Reading a Minibinder Interface with a Colicin D Domain Protein

The target is a colicin D C-terminal domain-containing protein from Pseudomonadota.

Target sequence: MGLAGGINLYAYAPNPILWTDPLGLSACGVNFNKSQIQKKFKHAEDFGISGSANKQNFEAFEQAMKNHIELPTTVNISGTYRWKQDVIHYFDPKTGLNVMADKSGNFISGWKLSERQIADLVELGNVF

Starting minibinder sequence: DEEEERNKKLEKELKKLIFDLLKKGIEGVEAKKKLLELAEKLYPDEDPDDVVEFADKAWDKVEKEIKILRKIKKELQ

This is the structural model for those sequences.
């Protein structure tokens, strides 16, 4: 009986250290540059977008990543990519999906993390 | 194919790196940083996402070998 075994969504909401969108809307704070979407389209199947690299599917990929960022299960982790680049990780522990943006809000990339990558992100704040 | 050849080359270099690290007692985060540095050095023109993926997959493949080598090294001492 009760909520045992499930994700405690309230554990993420009260943490004042977690990055929040300075404009008050998470997806609106990330700029999805069209050329970067096209470059990273190889990851689109992880986000449920199947099919050819075309304008319709680029837009679907962008929208799927925006929806991911806005999910209540997605947490914001201020950390790094490749130990070098400072990023915000928009990570959903329920699916293993992660989207990265730089500190200026520019979309970098995203994919479904491996178990090892998830452990590193949670423990160290780095994706490698 | 090209992906398989890159993975074999990376795996070969990783075995050398991991063996050296074991001899020096370097583990954990430092080993992962050196792995990524090696992968980026071997593939400087590749998309960083692909280099990260290659390194992650290579680490998984050699992890069992690392455990076996560590056990053998301990038994030979």
């Amino acid at each position: 009986m009760g909520l045992a075994g499930g994700i405690n969504l309230y554990a993420y909401a009260p943490n004042p250290i977690l990055w929040t969108d300075p404009l008050g809307l998470s997806a609106c704070g990330v700029n999805f540059n069209k050329s970067q979407i096209q470059k990273k389209f190889k990851h689109a199947e992880d986000f449920g977008i199947s099919g050819s690299a075309n304008k319709q599917n680029f837009e679907a990929f962008e929208q799927a990543m925006k929806n991911h960022i806005e999910l209540p299960t997605t947490v914001n982790i201020s950390g790094t990519y490749r130990w070098k680049q400072d990023v915000i990780h928009y990570f959903d522990p329920k699916t293993g999906l992660n989207v990265m943006a730089d500190k200026s809000g520019n979309f970098i990339s995203g994919w479904k993390l491996s178990e090892r990558q998830i452990a590193d992100l949670v423990e160290l704040g780095n994706v490698f | 194919d090209e992906e398989e050849e890159r993975n074999k080359k990376l795996e070969k270099e990783l075995k050398k790196l991991i063996f050296d690290l074991l001899k020096k007692g370097i583990e954990g985060v430092e080993a992962k940083k050196k792995l990524l540095e090696l992968a980026e050095k071997l593939y400087p023109d590749e998309d960083p996402d692909d280099v990260v993926e290659f390194a992650d997959k290579a680490w998984d493949k050699v992890e069992k070998e690392i455990k076996i080598l560590r056990k053998i090294k301990k038994e030979l001492q």

All structures and binding effects here are computed predictions, so experiments might show something different.

Problem: Round 1 tries D49V in the binder's third helix. D49 forms a salt bridge with target K40, hydrogen bonds with H43, Y81 and S109, and rests against W111. Does the mutation damage predicted binding?

Solution: It does, severely, and the starting design stays the running best. No reliable bound arrangement emerges. Valine has neither charge nor side-chain hydrogen bonding, so it probably leaves this polar site unsatisfied.

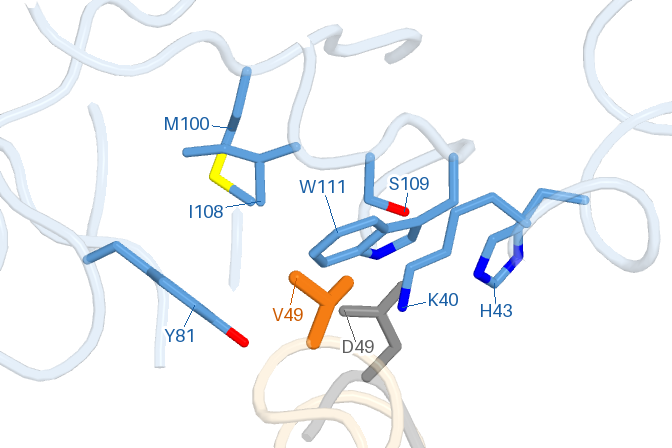
D49V with target K40, H43, Y81, S109 and W111, showing the old side chain in gray, the new in orange and target residues in blue. In every panel, a dashed line is a polar contact in that particular model; the description keeps to bonds found in a majority of the models.

Problem: Binder D47, in the loop before helix 3, pairs with target K40 and K42. Is D47Y predicted to be at least as good as the running best?

Solution: No, it falls far short, and the binder cannot be placed with confidence. A bulky, neutral ring is likely a poor substitute for a negative charge beside these lysines.

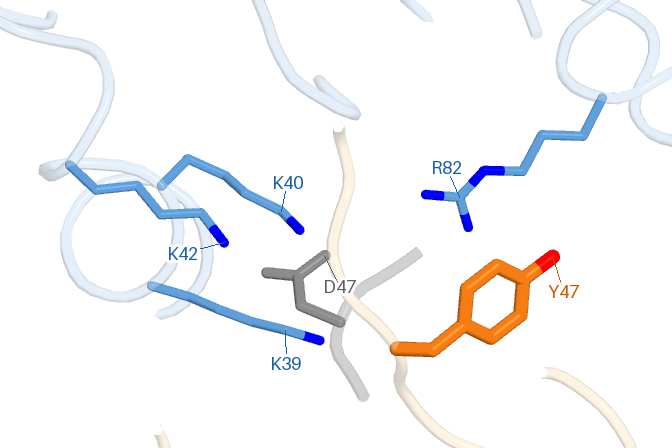
D47Y with target K39, K40, K42 and R82.

Problem: K33, in the binder's second helix, lies against target W83. If we swap in K33Y, does the modelled hold on the target change?

Solution: Not really, and K33 stays. Tyrosine also meets W83, its ring apparently serving about as well as lysine's hydrocarbon stem.

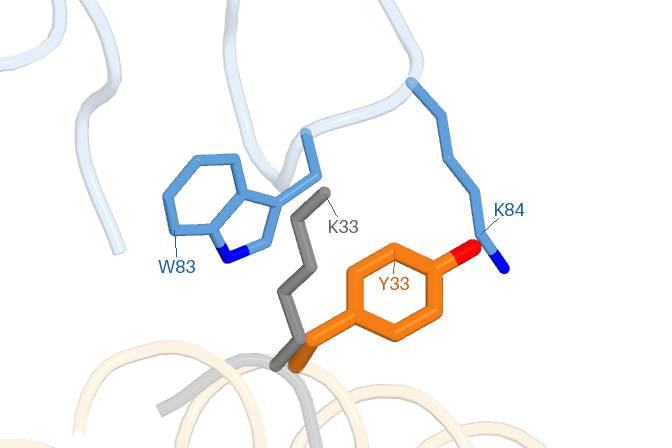
K33Y with target W83 and K84.

Problem: Binder E53, in helix 3, has no lasting contact with the target. Is E53N expected to gain affinity?

Solution: Yes, predicted affinity improves, and this variant becomes the running best. N53 hydrogen bonds with target W111 and Q117 and nestles against W111. Elsewhere, binder V52 reaches target W111 and binder W59 reaches target F128, while binder E40 and A55 lose target R82 and F128, respectively. A shorter, neutral side chain seems to fit better beside the tryptophan.

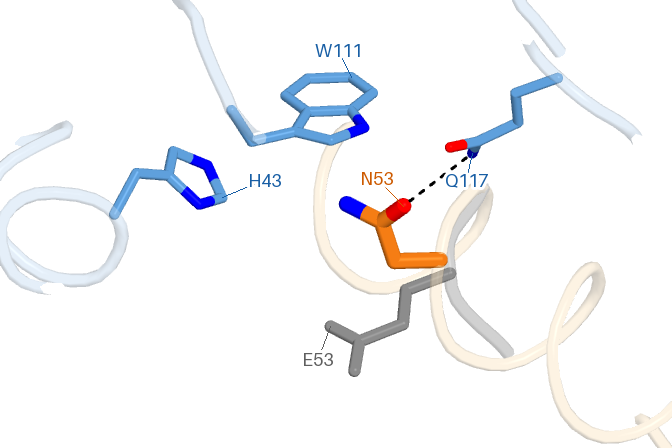
E53N with target H43, W111 and Q117.

Problem: Round 5 returns to binder K33 and its contact with target W83. Assess whether K33L damages binding.

Solution: It does; predicted binding suffers, so lysine remains. Leucine still touches W83, and the contacts do not explain why it fares worse when tyrosine is tolerated.

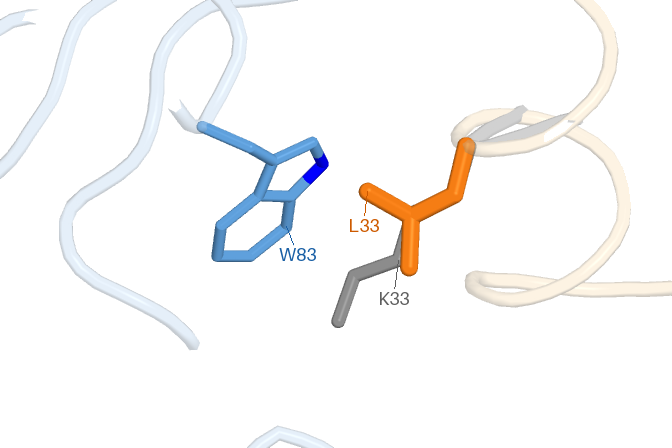
K33L with target W83, the old binder laid onto the new pose.

Problem: Binder I66, farther along helix 3, makes no consistent target contact. Does I66K clear the bar set by the running best?

Solution: No, its predicted binding falls short. Lysine does not engage the target either. Binder W59 loses target F128 while binder E40 regains target R82, suggesting an indirect effect whose cause is unclear.

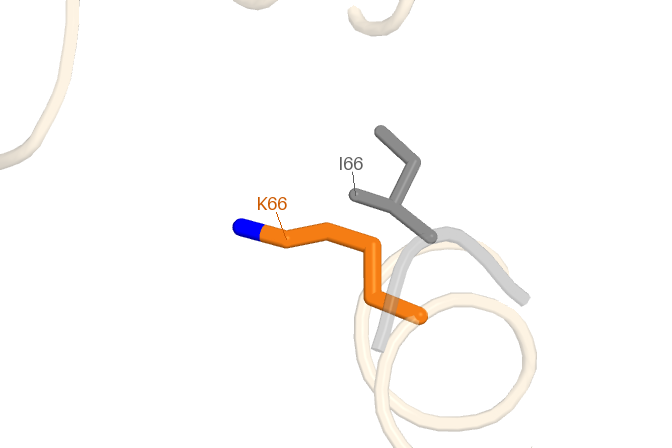
I66K, with no target residue close enough to draw.

Problem: Binder V52, in helix 3, sits among target Y81, R82, W111 and F128. With V52N, does the binder hold on any differently?

Solution: Yes, it is predicted to lose much of its hold. Asparagine keeps R82 and F128 but gives up Y81 and W111, and binder W59 leaves target F128. A polar amide probably suits these largely aromatic surroundings less well than valine's methyl groups.

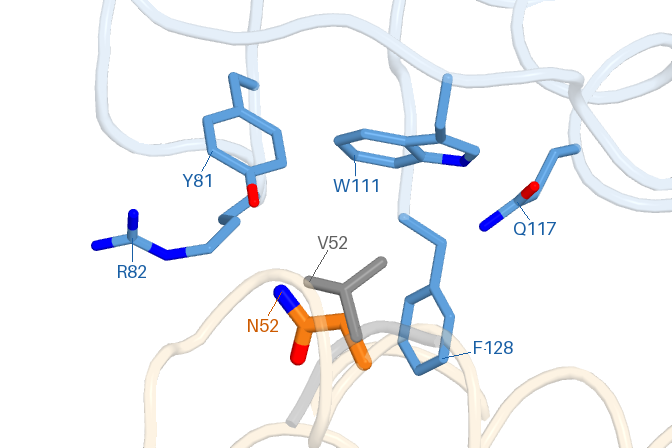
V52N with target Y81, R82, W111 and F128.

Problem: Binder V29, in helix 2, leans on target W83. Is V29Q a gain-of-affinity mutation?

Solution: No, computed affinity is about unchanged, and valine stays. Glutamine trades W83 for a hydrogen bond with target D120 and contact with L124, plausibly an even exchange.

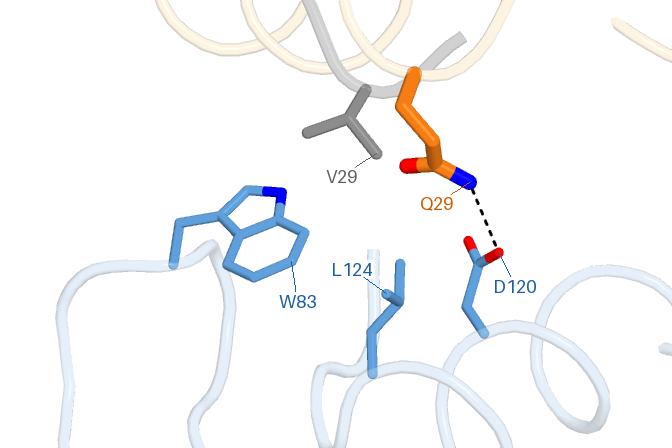
V29Q with target W83, D120 and L124.

Problem: Binder D60, in helix 3, forms a salt bridge with target R116. Assess whether D60N harms binding.

Solution: It does; modelled binding weakens, and the mutation is dropped. Asparagine only grazes R116, and binder W59 loses target F128, although binder E40 regains target R82. Giving up the salt bridge with little in its place is the likely cost.

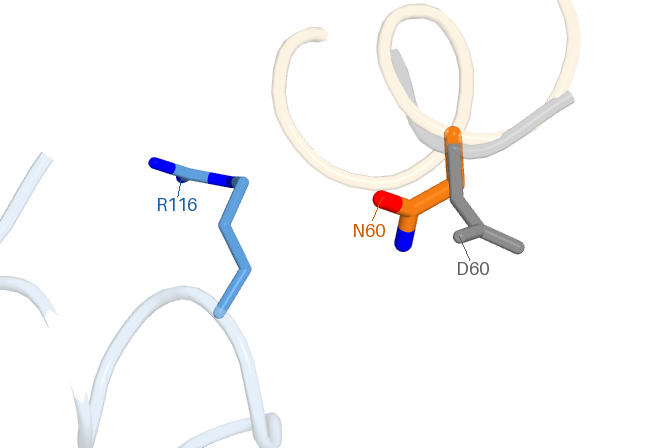
D60N with target R116.

Problem: Round 10 revisits binder D47, the partner of target K40 and K42. Does D47N at least match the running best?

Solution: No, it falls short in predicted binding. Asparagine scarcely reaches either lysine, and binder D49 loses its backbone hydrogen bond with target Y81. Since both this near match in shape and tyrosine do worse than aspartate, the charge appears to matter.

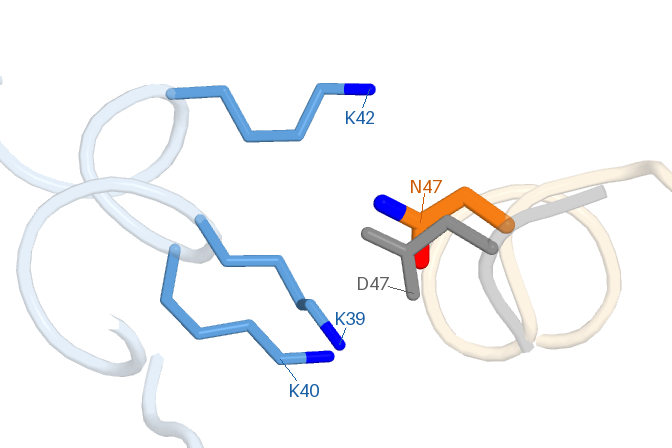
D47N with target K39, K40 and K42.

Problem: The running best still pairs binder D60 with target R116. If we swap in D60P, does its hold change?

Solution: Yes, it is predicted to hold on better, and E53N/D60P becomes the running best. Proline presses against R116. This packing may replace the salt bridge in a way asparagine's glancing contact cannot. Proline often bends or disrupts helices, so backbone shape could also contribute, though the contacts do not establish that.

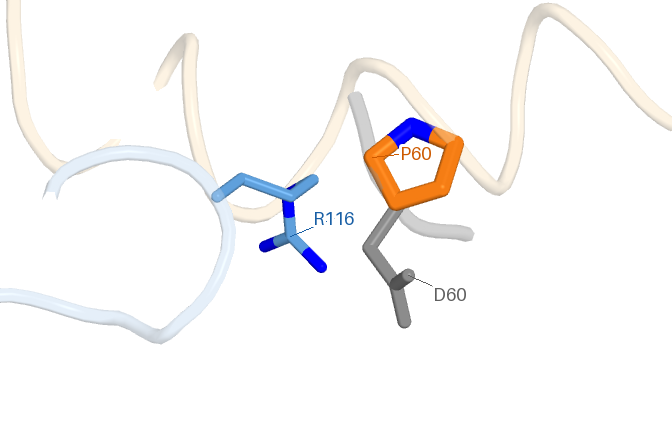
D60P with target R116.

Problem: Binder N53 hydrogen bonds with target W111 and Q117 and lies against W111. Does N53W raise affinity?

Solution: No, it lowers predicted affinity, and N53 stays. The new tryptophan finds no stable target contact, probably because it is too large to settle where asparagine sits.

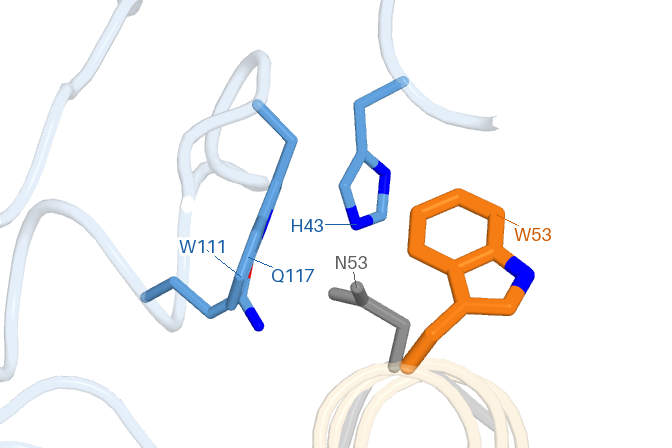
N53W with target H43, W111 and Q117.

Problem: Round 13 again replaces binder N53, the partner of target W111 and Q117. Assess whether N53L damages binding.

Solution: It doesn't; predicted binding is stable, though N53 is retained. Leucine keeps the packing against W111 without the hydrogen bonds. Across the residues tried here, a medium-sized, neutral side chain touching W111 seems more important than hydrogen bonding.

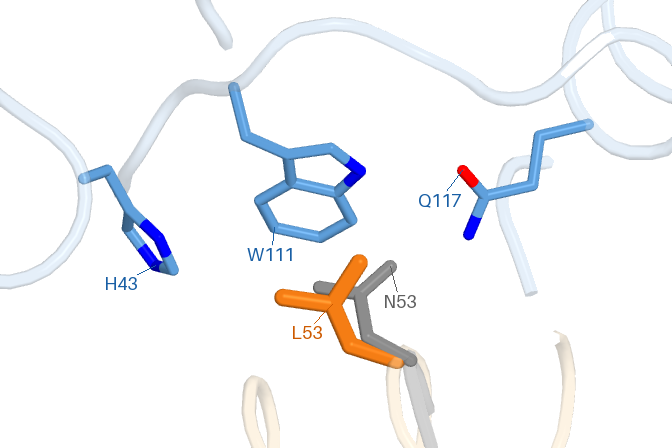
N53L with target H43, W111 and Q117.

Problem: Binder L36, in helix 2, touches target R82, W83 and F128. Is L36Q at least as good as the running best?

Solution: Yes, it roughly matches it in predicted binding, without replacing it. Glutamine reaches the same residues, although binder W59 loses target F128. Filling this space may matter more than being strictly hydrophobic.

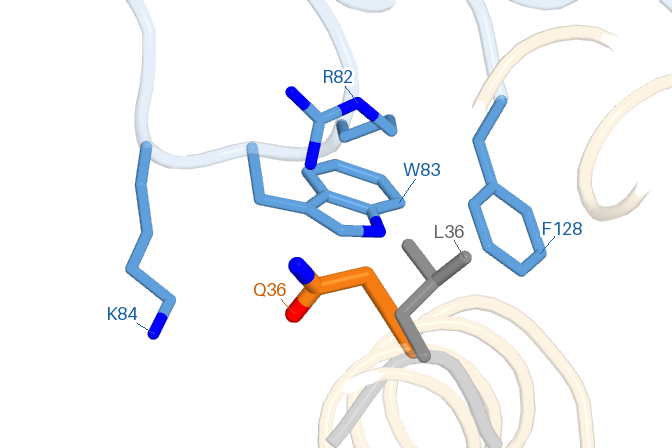
L36Q with target R82, W83, K84 and F128.

Problem: Binder E40, in helix 2, forms a salt bridge with target K84. If E40R reverses its charge, does the binder hold on differently?

Solution: Not really; the modelled hold is much as before, and E40 stays. Arginine sits near the like charges of target R82 and K84 at no evident cost. Perhaps water screens these flexible side chains, but the contacts alone give no explanation.

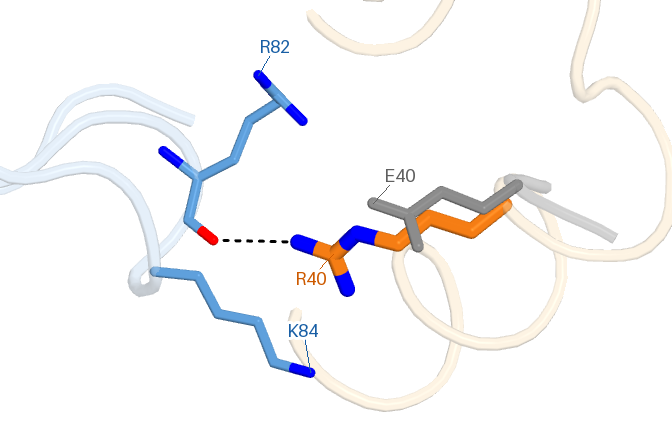
E40R with target R82 and K84.

Problem: In the running best, binder V52 is tucked against target Y81, R82 and F128. Is V52Y a gain-of-affinity mutation?

Solution: No, predicted affinity drops sharply, so valine remains. Tyrosine contacts target W111, Q117, V127 and F128 but leaves Y81 and R82. Both replacements tried here lose Y81, suggesting that a compact, nonpolar group fits best against it.

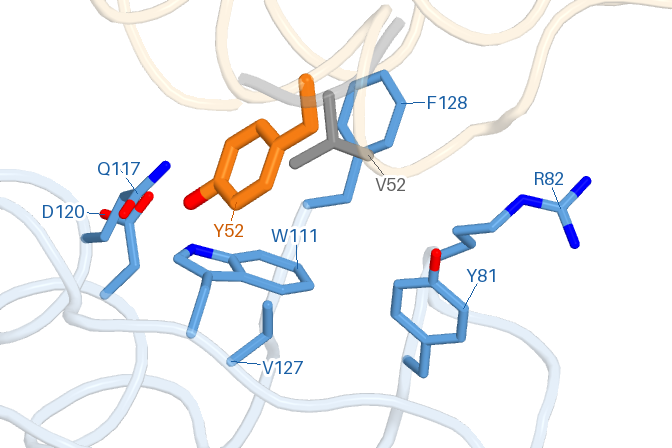
V52Y with target Y81, R82, W111, Q117, V127 and F128.

Problem: Binder D56, in helix 3, hydrogen bonds with target S114, forms a salt bridge with R116 and touches Q117. Assess whether D56W damages binding.

Solution: It does; predicted binding suffers greatly, and D56 stays. Tryptophan lies against target R116, Q117, D120 and F128 and hydrogen bonds with the F128 backbone. These contacts apparently cannot replace a small acid's pairing with S114 and R116.

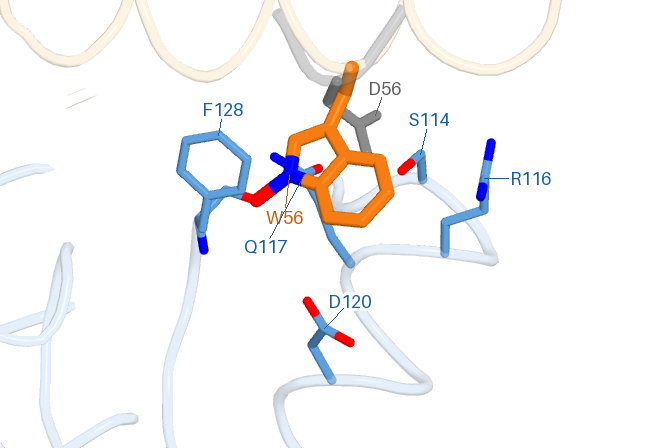
D56W with target S114, R116, Q117, D120 and F128.

Problem: Binder W59, in helix 3, rests on target F128. Does W59V measure up to the running best?

Solution: No, its computed binding falls short, and W59 stays. Valine still touches F128 and also reaches target R116, but probably offers less packing surface than tryptophan's broad rings.

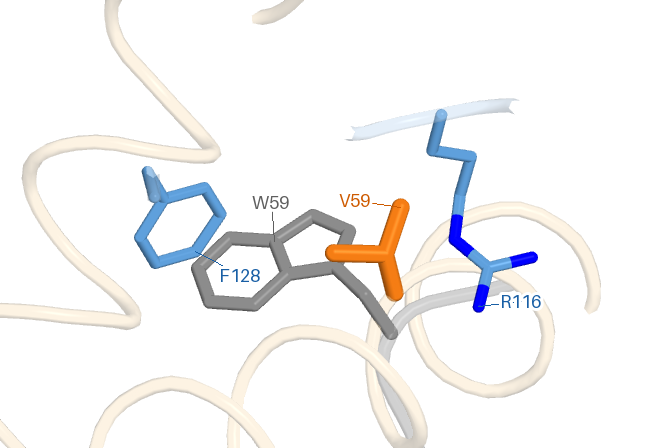
W59V with target R116 and F128.

The best design overall carries E53N/D60P. It is predicted to bind far better than the start, with a confidently modelled interface.

Final sequence: DEEEERNKKLEKELKKLIFDLLKKGIEGVEAKKKLLELAEKLYPDEDPDDVVNFADKAWPKVEKEIKILRKIKKELQ

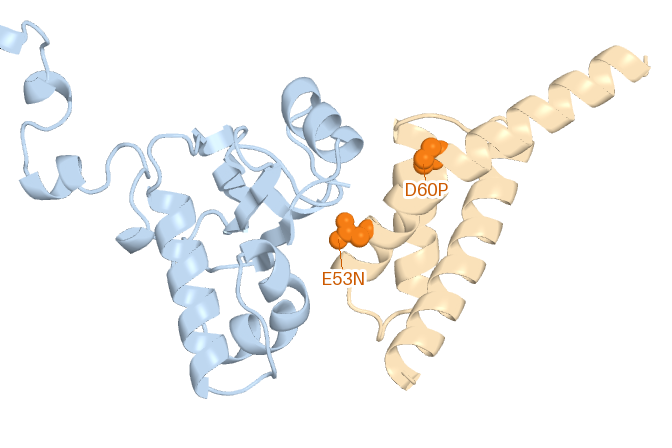
The final complex, with the target pale blue, the binder pale orange and the E53N/D60P side chains as orange spheres.

Against this target, the predictions favor a binder that places acids around a compact nonpolar contact. Keep aspartate at binder position 47 for target K40 and K42, at 49 for target K40, H43, Y81 and S109, and at 56 for target S114 and R116. Keep a small hydrophobe such as valine at binder position 52, against target Y81, R82 and F128. The predictions also favor asparagine or leucine at binder position 53 beside target W111, tryptophan at 59 on target F128, and proline at 60 against target R116.

The binder's second helix looks more forgiving, accepting glutamine at 29 or 36, tyrosine at 33 and arginine at 40, though not leucine at 33. To preserve predicted binding, avoid removing the binder's charges at 47, 49 and 56, placing large aromatics at 52 or 53, or using asparagine at 52 or 60. Avoid lysine at 66 too, since even a position without steady target contact can matter.